Q: A tryptophan in a strand of 8-oxo-dGTP diphosphatase pairs, backbone to backbone, with a nanobody's CDR3 loop. What surrounds it?

The target: MQKRDVALIILYDSEKRVLLQFRDAKTNILPLHWAFFGGAIEEGETADQAVRRECFEELDYHLKNPKLVLAQKFKEHGFEGTKYAYIEFCGDKSVLKLQEGQDWGWFKLSEIKGLKMAEHDKGVLKELEGKV

The starting nanobody: QVQLQESGGGLVQAGGSLRLSCAASGSGRSIAEMGWYRQAPGKQRELLASIYNEVGTDYADSVKDRFTISRDNAKNTVYLQINSLKPEDTAVYYCNSIVKRKNGDYDLYWGQGTQVTVSS

The predicted pose of the binder on its target:
Amino acid sequence: MQKRDVALIILYDSEKRVLLQFRDAKTNILPLHWAFFGGAIEEGETADQAVRRECFEELDYHLKNPKLVLAQKFKEHGFEGTKYAYIEFCGDKSVLKLQEGQDWGWFKLSEIKGLKMAEHDKGVLKELEGKV
Amino acid sequence: QVQLQESGGGLVQAGGSLRLSCAASGSGRSIAEMGWYRQAPGKQRELLASIYNEVGTDYADSVKDRFTISRDNAKNTVYLQINSLKPEDTAVYYCNSIVKRKNGDYDLYWGQGTQVTVSS
């Protein structure tokens, strides 16, 4: 079991929709699943530094005031560690540029049971109710 | 608005087969993904199979050797062939669709379900 901590980028809008990506068909882990943007926390990074770096790399967006709302242990697909979930309100969706994944878009939290996502990721989304 | 209508359920003996259909009607909008779920009494709804646009199909491990999803894009209809049925496959089978708006928001739609009952 390989250790990996992850910072998750959760942008939300005034209608309680959150931004998700559809993973590439060629990826080795959970291809063709809806997932959060984000990535591994690198050696020497804090979770805050990682979430800001990943958001710029994946969405060409500099987080303004990301808030850590959840830290949950996970074990899946040969990895274990902690997912650190950061939320930020995004009032202007036009500033975002998709630089990772096959597709992306905004989903109401009330619709998460109809999405093909990893079970741990569905758990994260459920914990966001009331926080966004 | 998209409306989904499932059909093809019924009573079948163990070892038998059924072909479920789900026709999408309403908006001419692009349907990005369609999927089949089931819910047995007292259990959570579980994803069985999905088909995303042209990139392909995915299956739950529990059914991947027995179930086949296919799609007729001209008719906006998705099918689920369910073979070698077992009593534990007894459930209400639902289809859903994921439809992308031009502004990047998604809407999810569910059908009303079709009952599959497998007798031993």
């Amino acid at each position: 079991m390989q250790k990996r901590d992850v910072a998750l980028i959760i942008l939300y809008d005034s209608e309680k929709r959150v931004l998700l990506q559809f993973r590439d068909a060629k990826t080795n882990i959970l291809p063709l699943h809806w997932a959060f943007f984000g990535g591994a926390i690198e050696e020497g990074e804090t979770a805050d530094q990682a979430v800001r770096r990943e958001c710029f790399e994946e969405l060409d967006y500099h987080l303004k005031n990301p808030k850590l709302v959840l830290a949950q242990k996970f074990k899946e697909h040969g990895f274990e560690g902690t997912k650190y979930a950061y939320i930020e309100f995004c009032g202007d969706k036009s500033v975002l540029k998709l630089q990772e994944g096959q597709d992306w878009g905004w989903f109401k939290l009330s619709e998460i049971k109809g999405l093909k996502m990893a079970e741990h990721d569905k758990g994260v989304l459920k914990e966001l109710e009331g926080k966004v | 608005q998209v409306q989904l209508q499932e059909s093809g359920g019924g009573l079948v003996q163990a070892g038998g087969s059924l072909r479920l259909s789900c026709a999408a009607s309403g908006s001419g909008r692009s349907i990005a993904e369609m999927g089949w779920y089931r819910q047995a009494p007292g259990k959570q709804r579980e994803l069985l199979a999905s088909i995303y646009n042209e990139v392909g199909t995915d299956y739950a491990d529990s059914v991947k050797d027995r179930f086949t999803i296919s799609r007729d894009n001209a008719k906006n209809t998705v099918y689920l062939q369910i073979n070698s049925l077992k009593p534990e496959d007894t459930a209400v089978y639902y289809c859903n669709s994921i439809v992308k708006r031009k502004n990047g928001d998604y809407d999810l739609y569910w059908g009303q379900g079709t009952q599959v009952t497998v007798s031993s």

A: That is target Trp106, in a site mixing aromatic side chains with charged ones. Numbering runs sequentially along each chain, without antibody conventions. All structures and outcomes here are computed predictions, not laboratory measurements.

Q: What do the nanobody mutations Tyr52Asp and Asn96Gly do?

A: The variant scores far below the start, with no reliable placement on the target. Tyr52, in CDR2, normally rests on target Phe22 and hydrogen-bonds to target Asp103, where an aspartate might be repelled. Glycine also removes the side chain that lets CDR3's Asn96 bond to target Gly114's backbone.

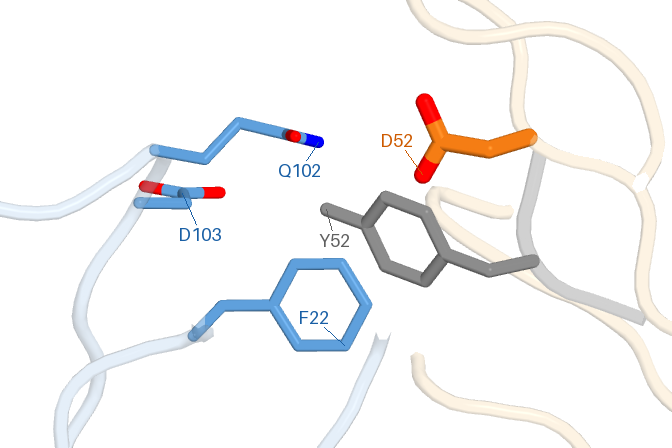
Tyr52Asp near target Phe22, Gln102 and Asp103, with the old side chain gray, the new orange and target residues blue. The close-ups each come from a single predicted structure, whose polar contacts are dashed; only those that persist from model to model count as bonds in the text.

Q: And Gly56Asp with Asn103Gly?

A: This scores above the start and becomes the working design. Neither position had a steady contact; now Asp56 in CDR2 meets target Leu32, and Gly103 in CDR3 grazes target Trp106. Binder Tyr52 adds packing against target Asp103, though binder Tyr37 and Lys100 each lose a contact. Either mutation could be responsible.

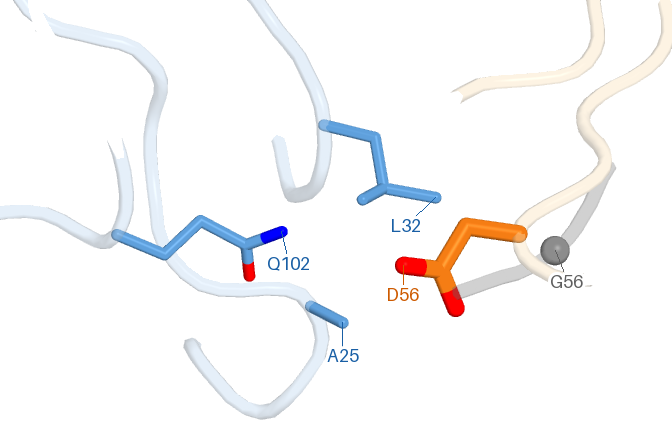
Gly56Asp beside target Ala25, Leu32 and Gln102.

Q: How about Glu33Gln, Tyr52Asp and Arg101Gly?

A: Together they score far below the working design. In CDR1, Glu33's hydrogen bond to target Trp34 gives way to faint contacts, while Asp52 keeps none of the tyrosine's interactions. Position 101 has no steady partner either way, so the other losses seem likelier causes.

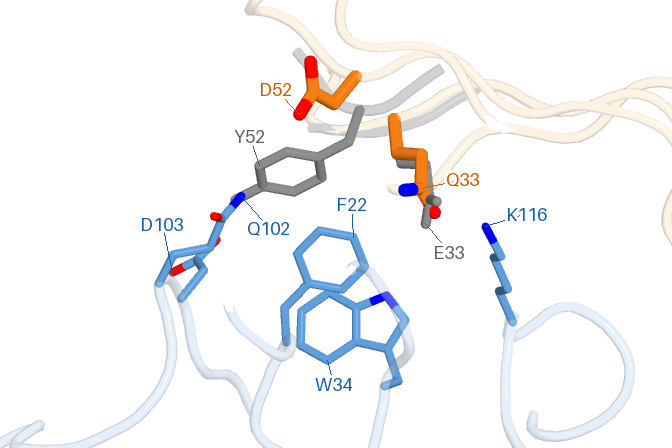
Tyr52Asp and Glu33Gln with target Phe22, Trp34, Gln102, Asp103 and Lys116.

Q: What about Tyr52Phe, Asn96Phe and Asp107Gly?

A: That variant scores below the working design. Phe52 still lies against target Phe22 but cannot hydrogen-bond to target Asp103. Phe96 loses the bond to target Gly114, and Gly107 the salt bridge to target Arg17. CDR3 also loses a backbone bond to target Trp106 and a salt bridge to target Asp103. New packing elsewhere apparently fails to compensate.

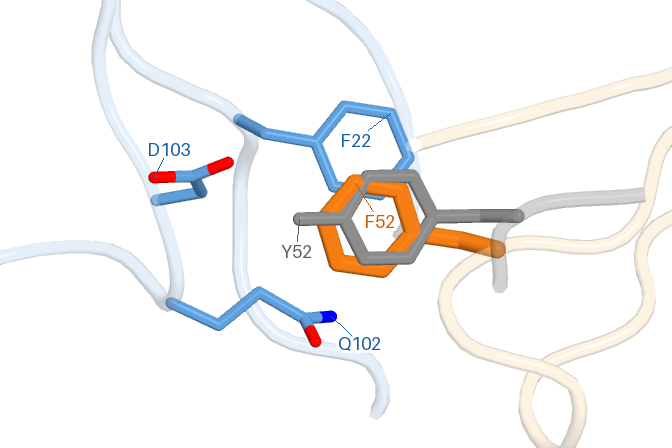
Tyr52Phe beside target Phe22, Gln102 and Asp103.

Q: What comes of Asp56Tyr and Lys100Arg?

A: The pair scores above the working design and replaces it. Tyr56 covers target Ala25 as well as Leu32, and a ring plausibly suits those nonpolar residues better than a carboxylate. Arg100 preserves the lysine's salt bridge to target Asp103. The visible gain is at 56, although neither mutation is tested alone.

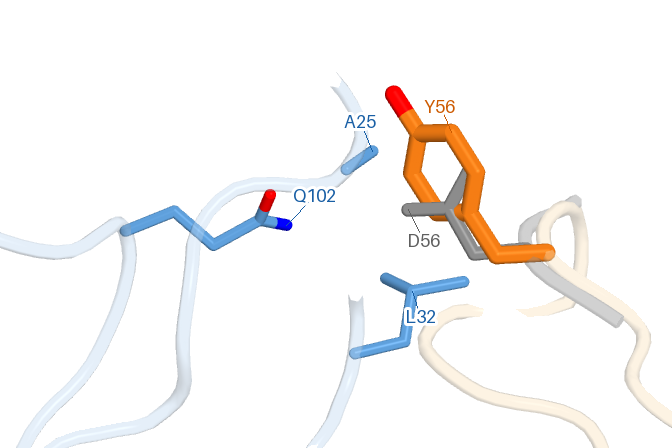
Asp56Tyr near target Ala25, Leu32 and Gln102.

Q: And Tyr52Phe, Asp105Glu and Leu108Asp?

A: They score far below the working design, and the pose is uncertain. Besides deleting Tyr52's hydroxyl, they lengthen Asp105, which bridges target Arg17 and Lys93 close to the acidic Asp13 and Glu15. CDR3's Leu108 lies against target Glu111 and Gly114, where a negative charge is probably unwelcome.

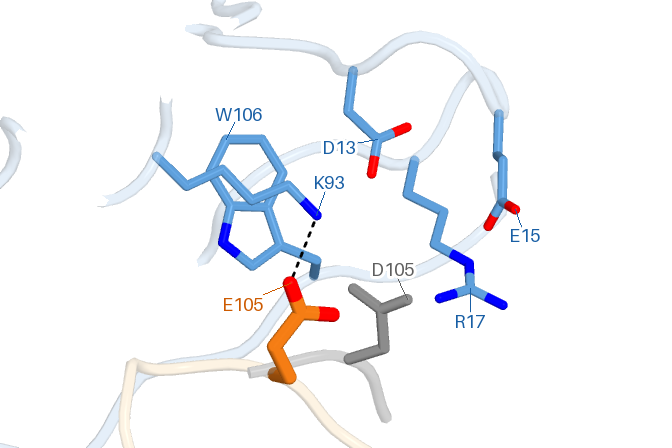
Asp105Glu among target Asp13, Glu15, Arg17, Lys93 and Trp106.

Q: How do Tyr52Trp, Asp58Asn and Gly104Val fare?

A: Far below the working design. Trp52 retains packing on target Phe22 but not the hydrogen bond to target Asp103. Asn58, in CDR2, trades a salt bridge with target Lys116 for a bond to target Leu32's backbone. Val104 keeps its backbone bond and adds packing on target Trp104 and Trp106, while binder Arg101 gains a salt bridge to target Glu15. The lost polar contacts may matter more, but such gains leave the drop's size unexplained.

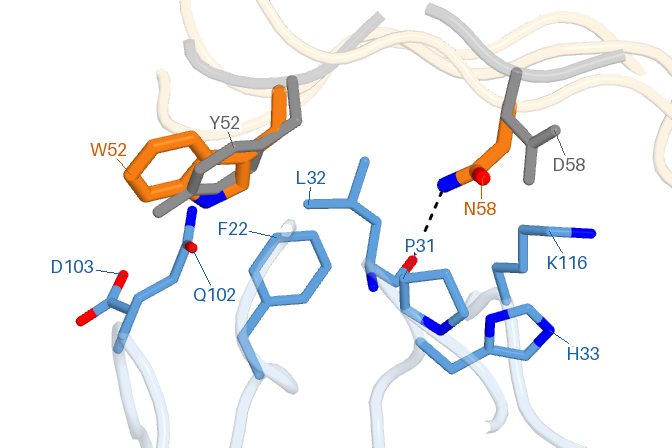
Tyr52Trp and Asp58Asn with target Phe22, Leu32, Asp103, Lys116 and neighbors.

Q: What happens with Ile98Leu, Asp107Leu and Leu108Ile?

A: The result scores far below the working design. In CDR3, residue 98 shifts from target Phe107 and Leu115 to Trp34. Ile108 still packs but loses a backbone bond to target Glu111. Target Arg17 loses both its salt bridge with binder Asp107 and its bond to binder Tyr106's backbone, suggesting a less well anchored loop.

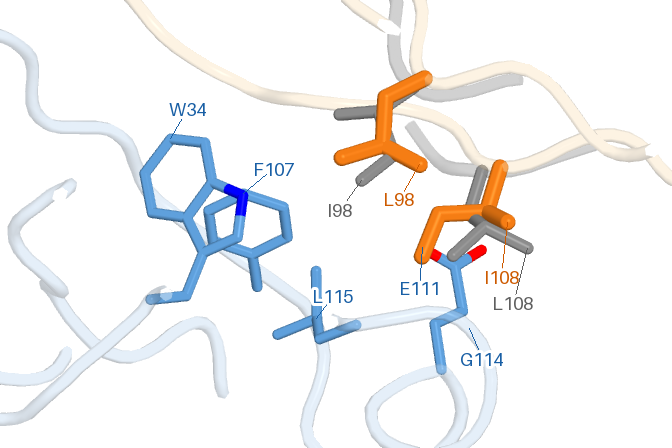
Leu108Ile and Ile98Leu near target Trp34, Phe107, Glu111, Gly114 and Leu115.

Q: And Tyr56Asn with Leu108Thr?

A: Again the variant scores far below the working design, with no dependable pose. Both mutations shrink a packing side chain into a small polar one, which could leave target Ala25, Leu32 and Gly114 poorly covered.

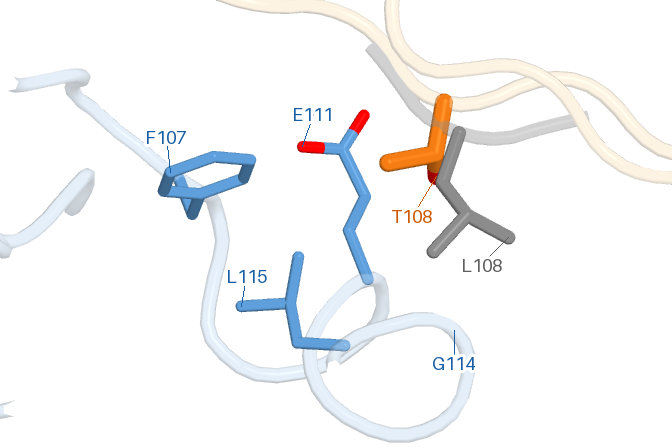
Leu108Thr beside target Phe107, Glu111, Gly114 and Leu115.

Q: What about Ser50Ala and Gly103Thr?

A: They score far below the working design and yield no trustworthy complex. Ser50, in CDR2, only brushes target Lys116, as Gly103 does target Lys93 and Trp106, so the contacts don't explain it. Glycine may permit a loop shape that threonine resists.

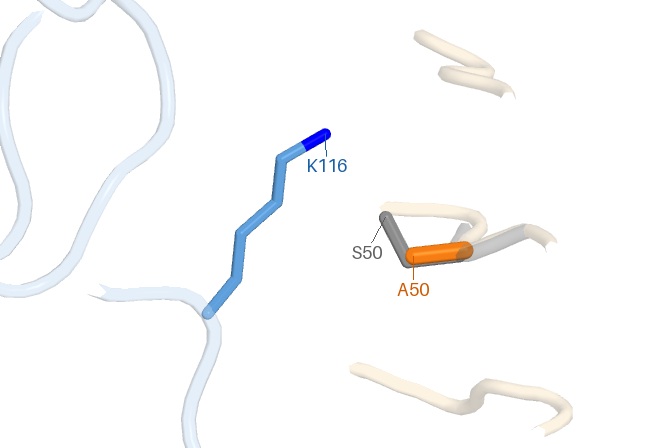
Ser50Ala near target Lys116.

Q: Where do Tyr52Val and Leu108Ala land?

A: Far below the working design, without a credible pose. The shorter side chains probably cannot fill the spaces against target Phe22 and against target Glu111 and Gly114.

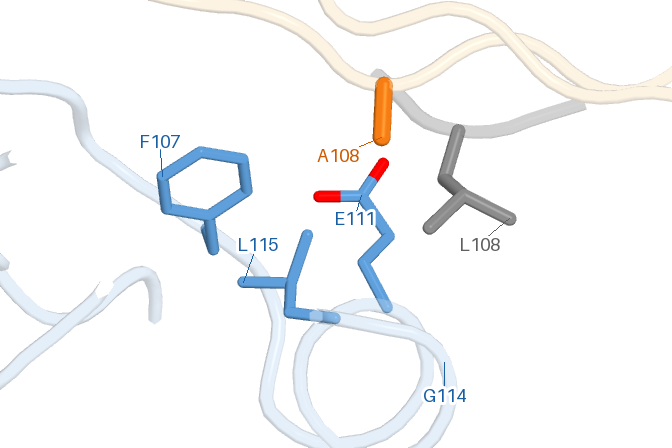
Leu108Ala with target Phe107, Glu111, Gly114 and Leu115.

Q: And Gly104Glu with Leu108Tyr?

A: This pair also scores far below the working design, its placement unresolved. Glutamate adds bulk and charge where Gly104 bonds to target Trp106's backbone, and tyrosine may not fit leucine's place beside target Gly114.

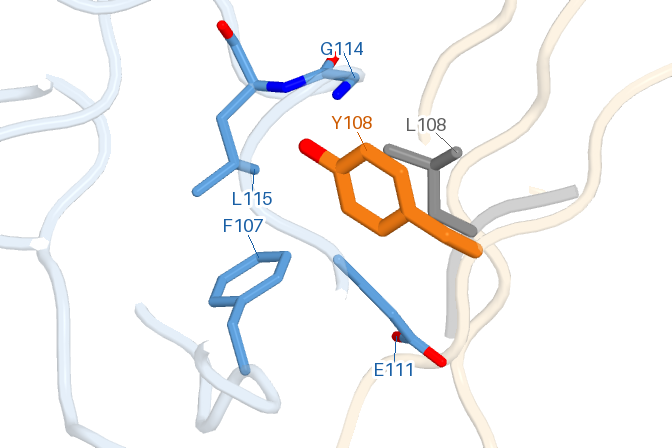
Leu108Tyr near target Phe107, Glu111, Gly114 and Leu115.

Q: What do Gly28Thr, Glu33Gln and Ile98Val give?

A: A variant that scores above the working design and takes over. Gln33 keeps the hydrogen bond to target Trp34 and adds packing on target Phe22, perhaps easier for a neutral amide. Its earlier poor showing may therefore reflect the accompanying mutations. Val98 holds target Phe107 while releasing Leu115, and CDR1 position 28 still has no steady contact. The credit cannot be divided.

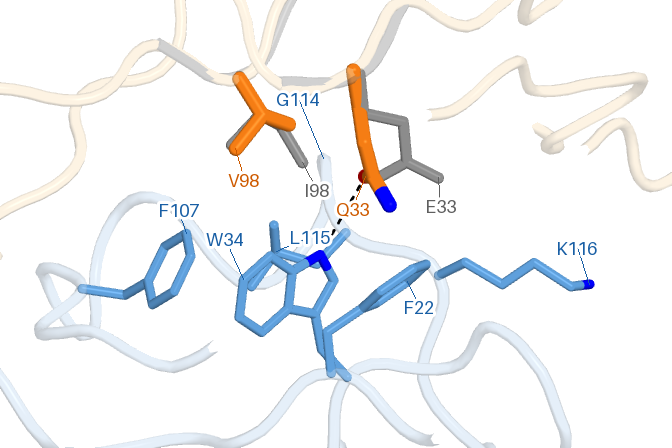
Ile98Val and Glu33Gln with target Phe22, Trp34, Phe107, Gly114, Leu115 and Lys116.

Q: How about Tyr52Val and Tyr56Asp?

A: They score far below the new working design, with no convincing pose. Two rings go at once: one now against target Phe22 and Gln102, the other against target Ala25 and Leu32. Asp56 was tolerated earlier, which casts more suspicion on Val52.

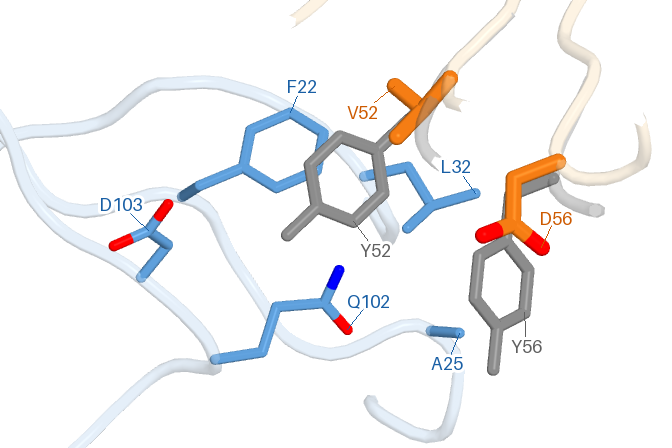
Tyr52Val and Tyr56Asp near target Phe22, Ala25, Leu32, Gln102 and Asp103.

Q: And Gln33Lys, Ser50Trp and Leu108His?

A: This variant scores far below the working design and cannot be placed with certainty. Lysine cannot accept a hydrogen bond from target Trp34, tryptophan may crowd target Lys116, and histidine brings polarity where leucine nestles against target Phe107 and Leu115.

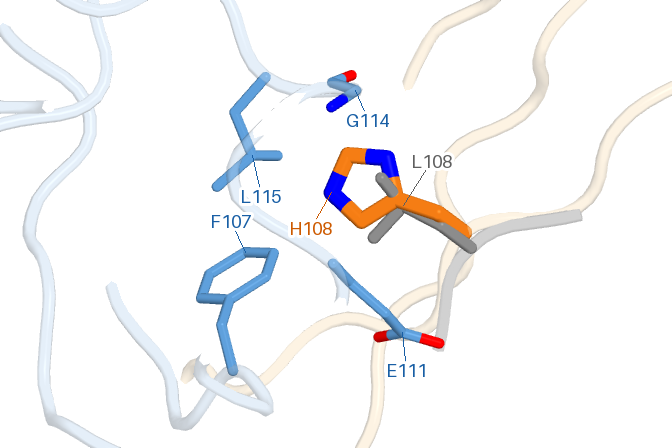
Leu108His, laid onto the earlier design's pose, beside target Phe107, Glu111, Gly114 and Leu115.

Q: Which design is best overall?

A: The one carrying Gly28Thr, Glu33Gln, Gly56Tyr, Ile98Val, Lys100Arg and Asn103Gly. It scores far above the start, with a confidently predicted interface.

Its sequence: QVQLQESGGGLVQAGGSLRLSCAASGSTRSIAQMGWYRQAPGKQRELLASIYNEVYTDYADSVKDRFTISRDNAKNTVYLQINSLKPEDTAVYYCNSVVRRKGGDYDLYWGQGTQVTVSS

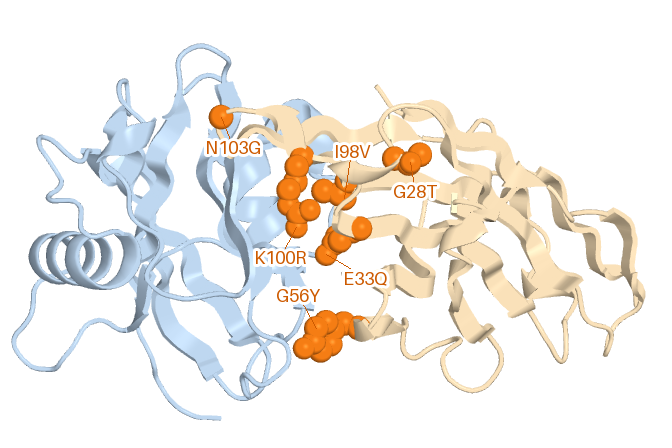
The whole final complex, target pale blue and binder pale orange, with side chains differing from the start as orange spheres.

Q: What does this target want from a binder?

A: The predictions favor Tyr52 and Gln33 against target Phe22, Tyr56 over target Ala25 and Leu32, and aliphatic Val98 and Leu108 against target Phe107. Binder Gly104 and Tyr106 pair with target Trp106's backbone, and binder Tyr37 and Asn96 bond to target Gly114's.

They also favor complementary charges: Asp58 for target Lys116, Arg100 for target Asp103, and Asp105 and Asp107 for target Arg17.

Avoid replacing binder Tyr52 or Leu108, removing those salt bridges, or enlarging the binder's glycines at 103 and 104. Every variant doing so scores below its working design, though always alongside other mutations, so each individual preference remains an inference.